Client: A lysine near the target's N-terminus sits between two acidic side chains of my antibody Fv. The target is a bacterial 3-deoxy-manno-octulosonate-8-phosphatase.

Target sequence: MIKLIVLDVDGTLTDGKLYVTNLGDEMKAFNVKDGLGITQAISQGKEIAIITGKTSQIVTKRCQELGIKEIHQGIKNKIATLDLILEKYSISYDNVAYMGDDLIDLAVMKKCKLAGAPKDSVEEILNISDFISTKNGGDGAVREFIEYILKKENLWNNVVNHFVPTEQ

Starting Fv: VH: QVQLVQSGAEVKKPGASVKVSCKASGYDFTGYYMHWVRQAPGQRLEWMGDIAPRSGRTGYNQKFKGRVTITRDTSASTAYMELSSLRSEDTAVYYCARERGDYLDSWGQGTLVTVSS VL: DIVMTQSPLSLPVTPGEPASISCRSRQSLQDSDGTSYVAWYLQKPGQSPQLLIYKADNRESGVPDRFSGSGSGTDFTLKISRVEAEDVGVYYCFQYEYYPLTFGGGTKLEIK

Folding the sequences together gives this model.
């Protein structure tokens, strides 16, 4: 059973582009379908963690809106961070699904039960992934990954029934 | 030594609620998922749901949707299961069980809940 | 929901003789890692369930070696090589591959 879903941000929850102004403002674009996927995974008892190399208040606010409690930014060693999360929840890599798109994620994804990649991931990530989305990063790849996980565990019908109740 | 000690037997009327407690000792309570399983007289064991005690996140069997609430108090090393809108068919022994390695390795002694008019 | 079908429902056994209990599902309980997530429990009279076997064929610590599990996919078996009087109770298979988690209907082992 997957108990923890770990997501990278840039190139996974986003399209991987840097939007920066001459005044030093930053922008990030998130997909609302990914957002619903995340909140529905949480509603089915899954823990969500963000592990990203960059630090951004935009990411902090987005995670808070979605109910993500494990927000890990400015991370250079993703394995070390994930090891601490696993100890905190007394779970193993056999309980982890991880979606990432680039080489910084490669070593940690190889350790996880389920490695997922957006369609536009680098070749090395695609080659080790158990699930490759039909969508690019920031364009619904995380939503597809979550749907795959919940369907595989027979939980997706609970999500659908919440929005369109079946007669009993 | 792992121990799960449940609250005592209860008798309830239809439409009432019951809250069963499960106090853990002999291990780190926050480090293991806790499950609730019931057994009606002469019936099979039936999984109700679980809780991650550290985060408080829960998963439920949809059979009990809207009627079951699983909670915990980490300072008391205690898990709780509340079942509302009780019916006579909810008469059962209710167990808590600790998860280790994705299976249930330690069980409480059970709590008989009787629902009668 | 995954239905776990046990047979037989009742199993009278002479002490010292072997016993075999079957559990079947319509859907494979084998994960992509090759492991079948099935456990076996014994509920002795008046007691809570106790774990015997996990991951189809792994004996829990402290369980006598006369208990063994086998099978994969859809067909699982619990064997007791020599039944003892203390083995009396109801045996349940349990699947933990899919939600909701489900138990078999039980097999009551009795001494003849």
């Amino acid at each position: 059973m997957i108990k923890l879903i770990v997501l990278d941000v840039d190139g996974t929850l986003t399209d991987g582009k840097l939007y920066v102004t001459n005044l030093g403002d930053e922008m990030k674009a998130f997909n609302v379908k990914d957002g619903l996927g995340i909140t529905q995974a949480i509603s089915q008892g899954k823990e969500i963690a963000i592990i990203t190399g960059k630090t951004s208040q935009i990411v902090t606010k987005r995670c808070q809106e979605l109910g993500i409690k494990e927000i890990h930014q400015g991370i250079k060693n993703k394995i070390a961070t994930l090891d601490l999360i696993l100890e905190k929840y007394s779970i193993s890599y056999d309980n982890v699904a991880y979606m990432g798109d680039d080489l910084i994620d490669l070593a940690v994804m190889k350790k996880c039960k389920l490695a997922g990649a957006p369609k536009d991931s680098v070749e090395e990530i695609l080659n080790i992934s158990d699930f490759i989305s039909t969508k690019n990063g920031g364009d619904g790849a995380v939503r597809e990954f979550i749907e795959y996980i919940l369907k595989k565990e027979n939980l997706w019908n609970n999500v659908v029934n919440h929005f369109v109740p079946t007669e009993q | 030594q792992v121990q799960l000690v449940q609250s005592g037997a209860e008798v309830k009327k239809p439409g009432a609620s019951v809250k069963v407690s499960c106090k853990a000792s002999g291990y780190d309570f926050t480090g293991y998922y806790m499950h609730w399983v019931r057994q009606a007289p002469g019936q099979r064991l039936e999984w109700m749901g679980d809780i991650a005690p550290r985060s408080g996140r829960t998963g439920y069997n949809q059979k009990f949707k809207g009627r079951v609430t699983i909670t915990r108090d980490t300072s008391a090393s205690t898990a709780y299961m509340e079942l509302s809108s009780l019916r006579s068919e909810d008469t059962a022994v209710y167990y808590c069980a600790r998860e280790r390695g994705d299976y249930l390795d330690s069980w409480g002694q059970g709590t008989l809940v009787t629902v009668s008019s | 929901d995954i239905v776990m079908t046990q047979s037989p429902l009742s199993l009278p056994v002479t002490p010292g003789e072997p016993a075999s209990i079957s559990c079947r599902s319509r859907q494979s309980l084998q994960d992509s890692d090759g492991t079948s997530y099935v456990a076996w429990y014994l509920q002795k009279p008046g007691q809570s369930p106790q774990l015997l076997i996990y991951k189809a064929d792994n004996r829990e610590s402290g369980v006598p070696d006369r208990f063994s599990g086998s099978g994969s996919g859809t067909d699982f078996t619990l064997k007791i090589s020599r039944v003892e009087a203390e083995d009396v109770g109801v045996y349940y298979c349990f699947q933990y591959e899919y939600y909701p988690l489900t138990f078999g209907g039980g097999t009551k082992l009795e001494i003849k």

Consultant: That is target Lys3, paired with heavy-chain Glu99 and Asp102, numbering sequentially along each chain. Nothing here is measured; all structures and outcomes are computed predictions.

Client: Does heavy-chain Arg57Asn + light-chain Tyr99Glu cost us any binding?

Consultant: Yes, predicted binding falls sharply. Heavy-chain Arg57, in CDR-H2, forms a salt bridge with target Glu47. Light-chain Tyr99, in CDR-L3, rests against target Met1, Glu153 and Leu155. The variant has no reliable placement. Glutamate beside target Glu153 may be repelled, but the two effects cannot be separated.

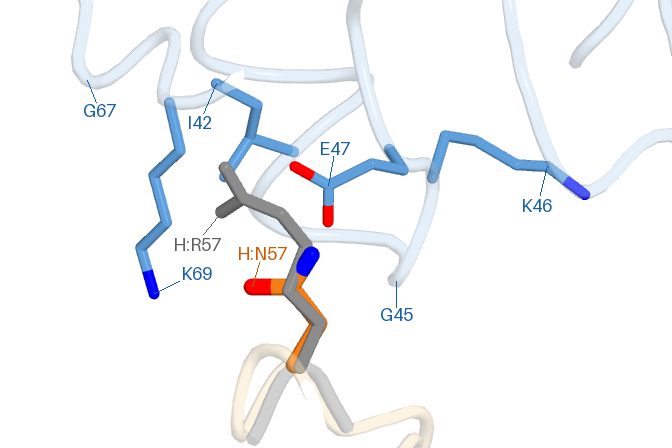
Heavy-chain Arg57Asn is overlaid on the parent pose near target Ile42 and Glu47, with the old side chain gray, the new one orange and target residues blue. These views use one predicted model apiece and draw its polar contacts as dashes; the discussion ignores those that don't recur across predictions.

Client: What verdict would you give heavy-chain Tyr33Phe + light-chain Tyr99Trp?

Consultant: Very unfavourable; modelled binding drops steeply. Heavy-chain Tyr33, in CDR-H1, lies against target Lys3 and loses only its hydroxyl, while light-chain 99 gains a larger ring. Keeping both aromatic is not enough, and no dependable pose emerges to show why.

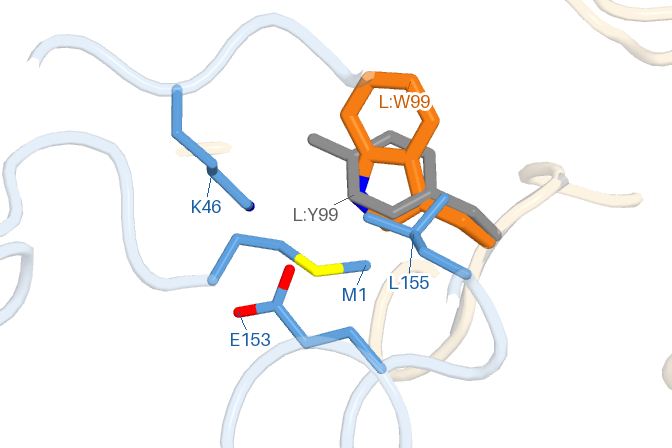
Light-chain Tyr99Trp is overlaid on the parent pose beside target Met1, Glu153 and Leu155.

Client: Is binding preserved with heavy-chain Asp102Arg + light-chain Tyr96Trp + Leu101Phe?

Consultant: No, it is predicted to be greatly reduced. Heavy-chain Asp102, in CDR-H3, pairs with target Lys3 and hydrogen-bonds to Asn95, so arginine plausibly brings repulsion. The light-chain replacements enlarge residues that only graze target Met1. With the pose uncertain, any of them could contribute.

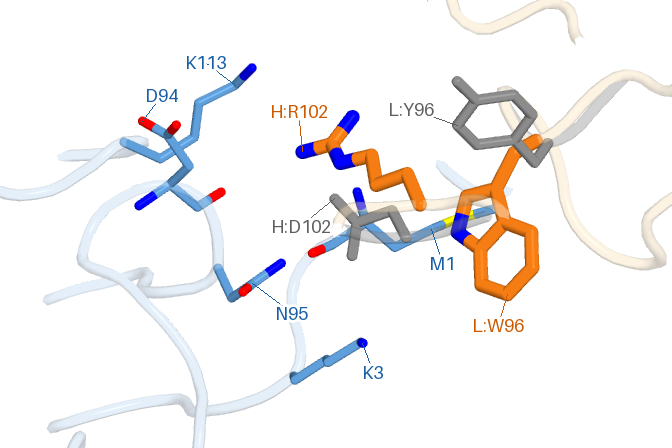
Heavy-chain Asp102Arg and light-chain Tyr96Trp are overlaid on the parent pose near target Met1, Lys3 and Asn95.

Client: Do we lose anything with light-chain Asp33Asn + Tyr99Leu?

Consultant: Yes, a great deal of predicted binding. Asparagine removes the charge that CDR-L1 Asp33 offers target Lys113, and leucine replaces the flat ring against target Met1 and Leu155 with a branched chain. Either could matter, since the new contacts are unresolved.

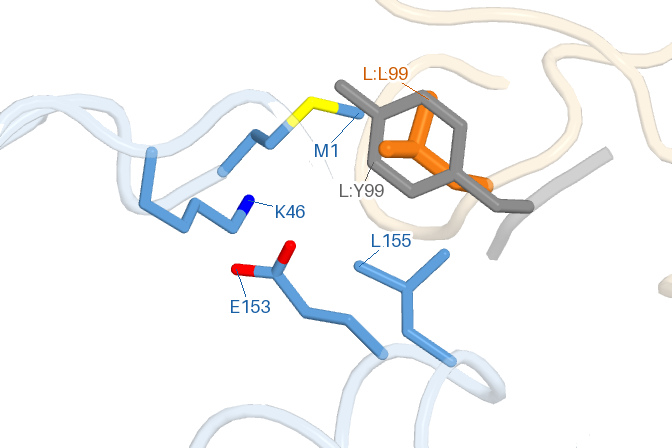
Light-chain Tyr99Leu is shown with target Met1, Glu153 and Leu155.

Client: How do you judge heavy-chain Arg54Ala?

Consultant: Favourable; predicted binding goes up, and this becomes the parent sequence. The CDR-H2 arginine touches target Lys88 and Tyr89 and hydrogen-bonds to the Lys88 backbone. Alanine keeps only the Tyr89 contact. I infer that holding a long, flexible, positive side chain beside a lysine costs more than the hydrogen bond returns.

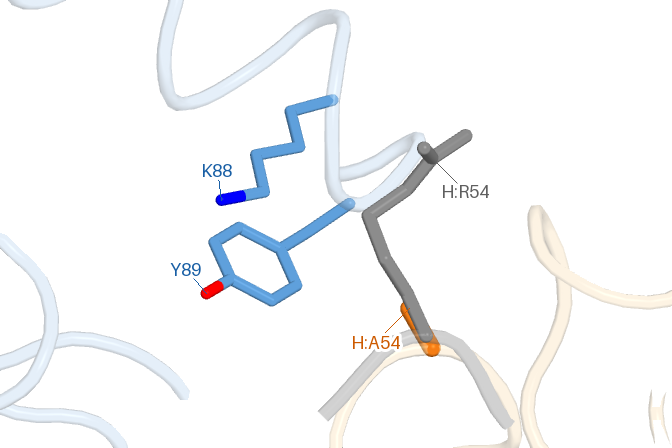
Heavy-chain Arg54Ala is shown with target Lys88 and Tyr89.

Client: Does binding survive heavy-chain Ala54Trp + Thr58Ser?

Consultant: No, it falls far below the parent sequence in the model, with no trustworthy pose. Tryptophan may be too bulky where alanine meets target Tyr89. Heavy-chain Thr58 only brushes target Ser43 to Gly45, though its replacement cannot be cleared.

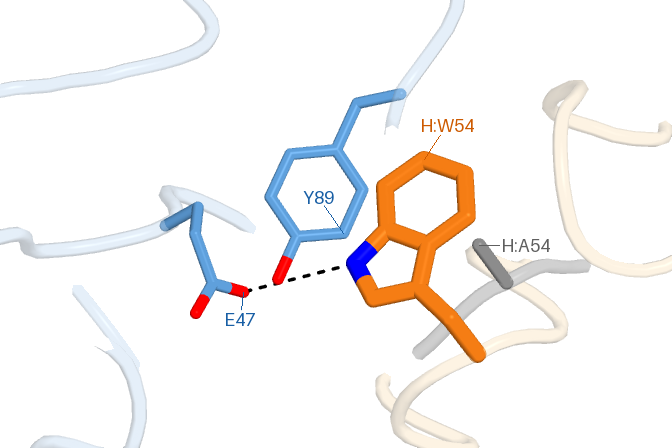
Heavy-chain Ala54Trp is shown with target Glu47 and Tyr89.

Client: Is there a price for light-chain Asp33Tyr + Glu97Asp?

Consultant: Yes, a large predicted loss. Tyrosine cannot reproduce the salt bridge from light-chain Asp33 to target Lys113, while the other replacement shortens a residue at the fringe of target Met1. The pose is unreliable, but both variants removing this charge fare badly, suggesting it matters.

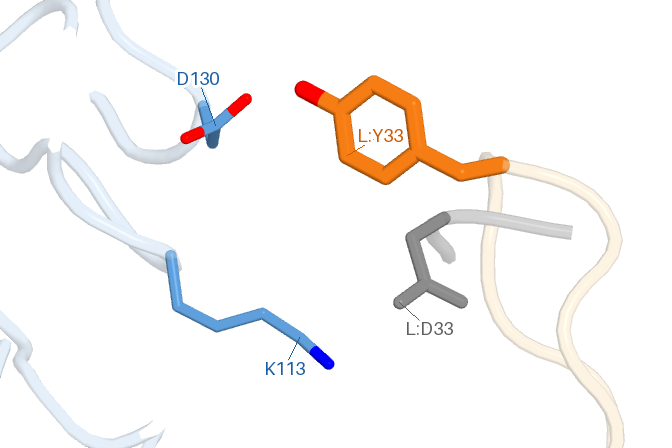
Light-chain Asp33Tyr is overlaid on the parent pose near target Lys113 and Asp130.

Client: Your verdict on heavy-chain Gly31Phe + Ala54Gly?

Consultant: Strongly unfavourable for computed binding. The backbone of heavy-chain Gly31 hydrogen-bonds to target Ser90; phenylalanine leans against that serine without the bond. Glycine at heavy-chain 54 loses steady contact with target Tyr89. Both changes may loosen the hold on this target loop.

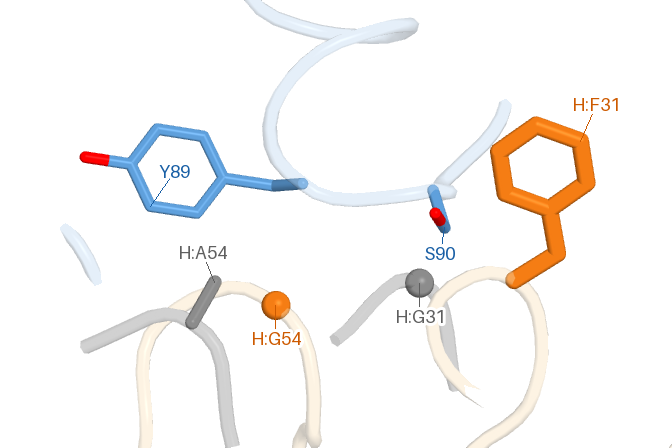
Heavy-chain Gly31Phe and Ala54Gly are shown with target Tyr89 and Ser90.

Client: Is binding retained with light-chain Asp31Phe + Tyr98Lys?

Consultant: No, it is expected to weaken drastically. Light-chain Asp31 forms salt bridges with target Lys113 and Lys152, and light-chain Tyr98 lies against target Glu153 and Asn154. Removing an acid and adding a base near those lysines probably hurts, though no clear pose supports that reading.

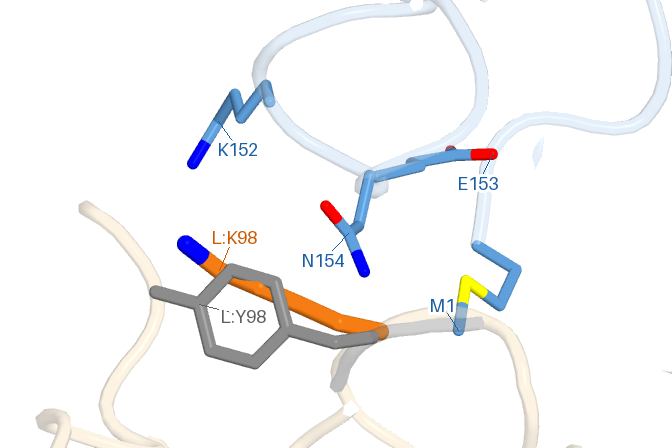
Light-chain Tyr98Lys is overlaid on the parent pose near target Lys152, Glu153 and Asn154.

Client: Does light-chain Tyr96Ser + Tyr98His cost us binding?

Consultant: Yes, heavily, by prediction. Serine still just skims target Met1. Histidine trades the tyrosine's packing against target Glu153 and Asn154 for a hydrogen bond to the Lys152 backbone. Heavy-chain Asp102 also loses its bonds to target Lys3 and Asn95, so the disturbance reaches beyond the replaced residues.

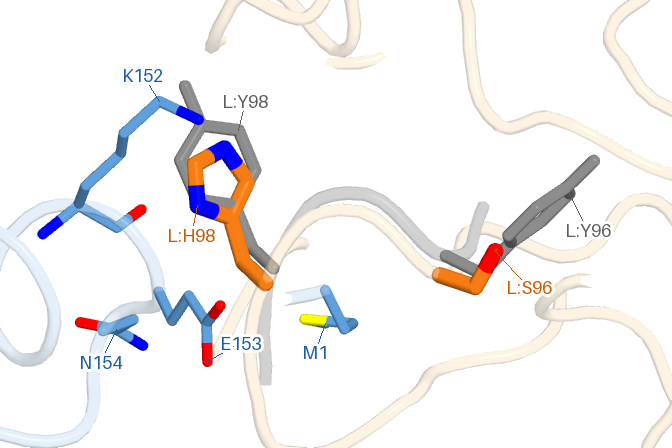
Light-chain Tyr98His and Tyr96Ser are shown with target Met1, Lys152, Glu153 and Asn154.

Client: What do you make of heavy-chain Ser55Ile + light-chain Tyr98Arg?

Consultant: Unfavourable; predicted binding goes down. Isoleucine settles against target Tyr89, where serine only lightly meets Glu47 and Tyr89. Arginine keeps the tyrosine's contacts with target Glu153 and Asn154 and adds a hydrogen bond to the Lys152 backbone. These apparent gains leave the decline unexplained.

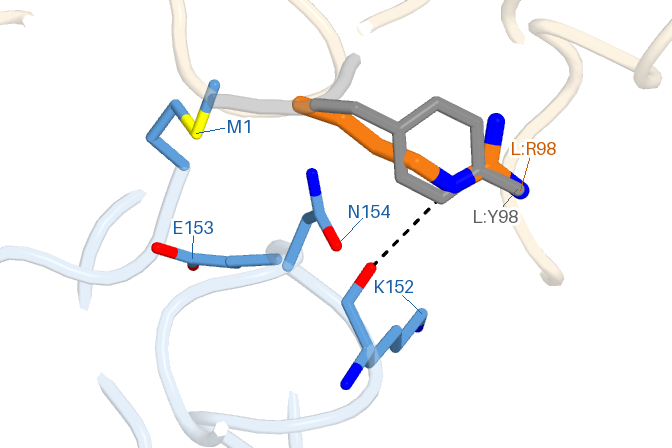
Light-chain Tyr98Arg is shown with target Lys152, Glu153 and Asn154.

Client: Is binding preserved with heavy-chain Tyr33Pro + light-chain Tyr99Trp?

Consultant: No, the modelled loss is severe, and the Fv has no convincing placement. Proline removes the aromatic ring against target Lys3 and constrains the backbone. Tryptophan may not fit against target Met1 and Leu155. Every variant replacing light-chain Tyr99 fares badly, though always with another replacement alongside.

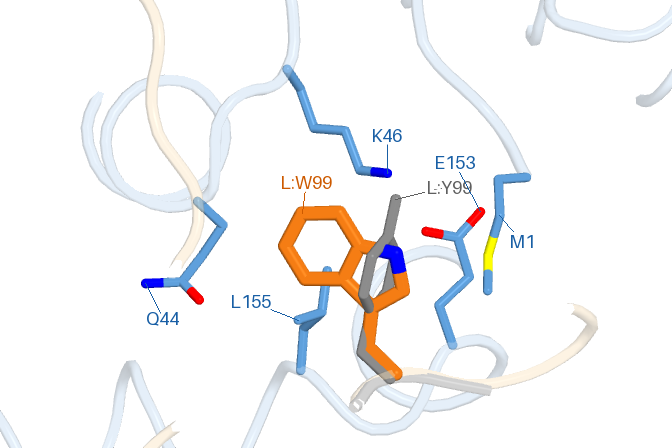
Light-chain Tyr99Trp is overlaid on the parent pose near target Met1, Glu153 and Leu155.

Client: Do we give up binding with heavy-chain Arg57Asn + Thr58Ala?

Consultant: No, predicted binding rises, and this becomes the parent sequence. Arginine's salt bridge to target Glu47 and contact with Ile42 give way to asparagine's hydrogen bonds with Glu47 and the Lys46 backbone. A short amide may suit this spot because it can reach both. Alanine, like threonine, stays peripheral. The gain belongs to the pair, and comes despite heavy-chain Asp102 losing its salt bridge to target Lys3. It also points to light-chain Tyr99Glu as the likelier problem in the first variant.

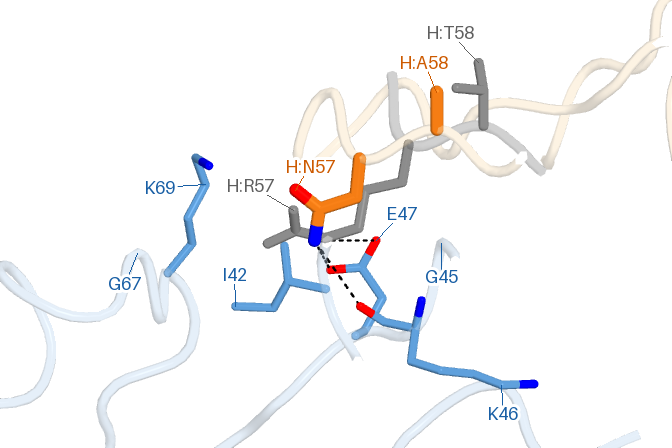
Heavy-chain Arg57Asn and Thr58Ala are shown with target Ile42, Gly45, Lys46 and Glu47.

Client: How would you rate heavy-chain Gly31Gln + Tyr32Asn?

Consultant: Very unfavourable; expected binding plunges. In the parent sequence, heavy-chain Gly31 hydrogen-bonds through its backbone to target Ser90, and Tyr32 rests against the same serine. Adding a side chain and removing the ring may spoil that close approach, but the variant's pose is too uncertain to say.

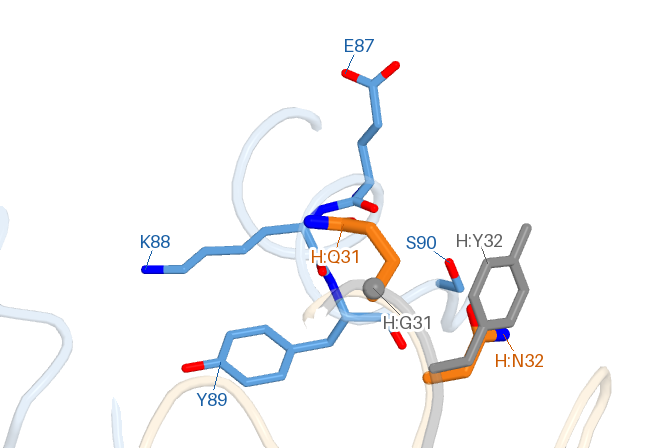
Heavy-chain Gly31Gln and Tyr32Asn are overlaid on the parent pose near target Tyr89 and Ser90.

Client: Does binding hold with heavy-chain Tyr33Trp + Ala52Leu + Tyr103Val?

Consultant: It holds and improves in the prediction, so all three are carried forward. Tryptophan keeps the contact with target Lys3 and extends to Glu47 and Ile91. Leucine keeps target Tyr89 and also reaches Glu47. Heavy-chain 103 has no lasting target contact before or after. Fuller packing is the likely reason, although no replacement is tested alone.

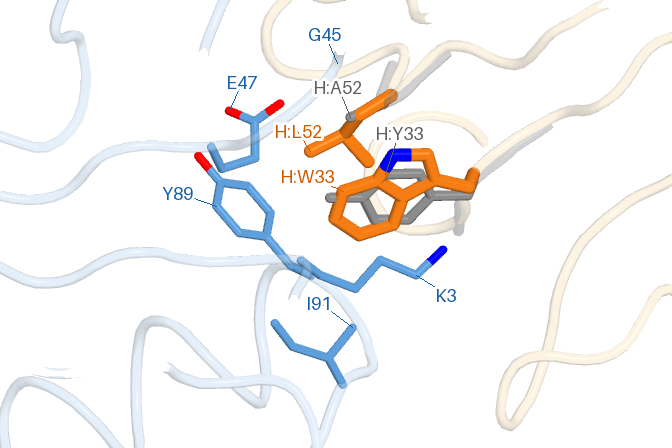
Heavy-chain Tyr33Trp and Ala52Leu are shown with target Lys3, Glu47, Tyr89 and Ile91.

Client: Which design is best overall?

Consultant: That last variant, with a confidently modelled interface and far better predicted binding than the start. It carries heavy-chain Tyr33Trp + Ala52Leu + Arg54Ala + Arg57Asn + Thr58Ala + Tyr103Val and an unchanged light chain.

Final Fv: VH: QVQLVQSGAEVKKPGASVKVSCKASGYDFTGYWMHWVRQAPGQRLEWMGDILPASGNAGYNQKFKGRVTITRDTSASTAYMELSSLRSEDTAVYYCARERGDVLDSWGQGTLVTVSS VL: DIVMTQSPLSLPVTPGEPASISCRSRQSLQDSDGTSYVAWYLQKPGQSPQLLIYKADNRESGVPDRFSGSGSGTDFTLKISRVEAEDVGVYYCFQYEYYPLTFGGGTKLEIK

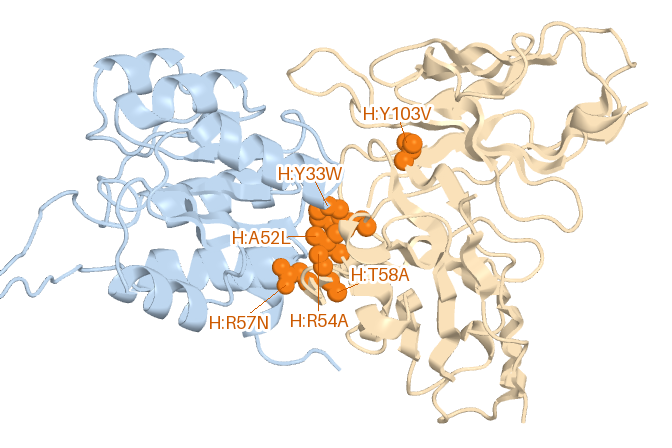
The final complex shows the target in pale blue, the binder in pale orange and side chains differing from the start as orange spheres.

Client: So what does this target want from a binder?

Consultant: The predictions favor large hydrophobic side chains at heavy-chain 33 and 52, covering target Lys3, Glu47, Tyr89 and Ile91, with a small alanine at heavy-chain 54. Target Glu47 takes hydrogen bonds from heavy-chain Ser55 and Asn57, and target Ser90 suits heavy-chain Gly31 and Tyr32.

They also favor keeping heavy-chain Glu99 facing target Lys3, heavy-chain Asp102 facing target Asn95, and light-chain Asp31 and Asp33 facing target Lys113. Light-chain Tyr98 and Tyr99 are best left covering target Met1 and Glu153 to Leu155.

Avoid removing those acids or tyrosines, adding a side chain at heavy-chain 31, or putting bulk at heavy-chain 54. Most of this advice rests on combined replacements; only heavy-chain Arg54Ala shows its predicted benefit in isolation.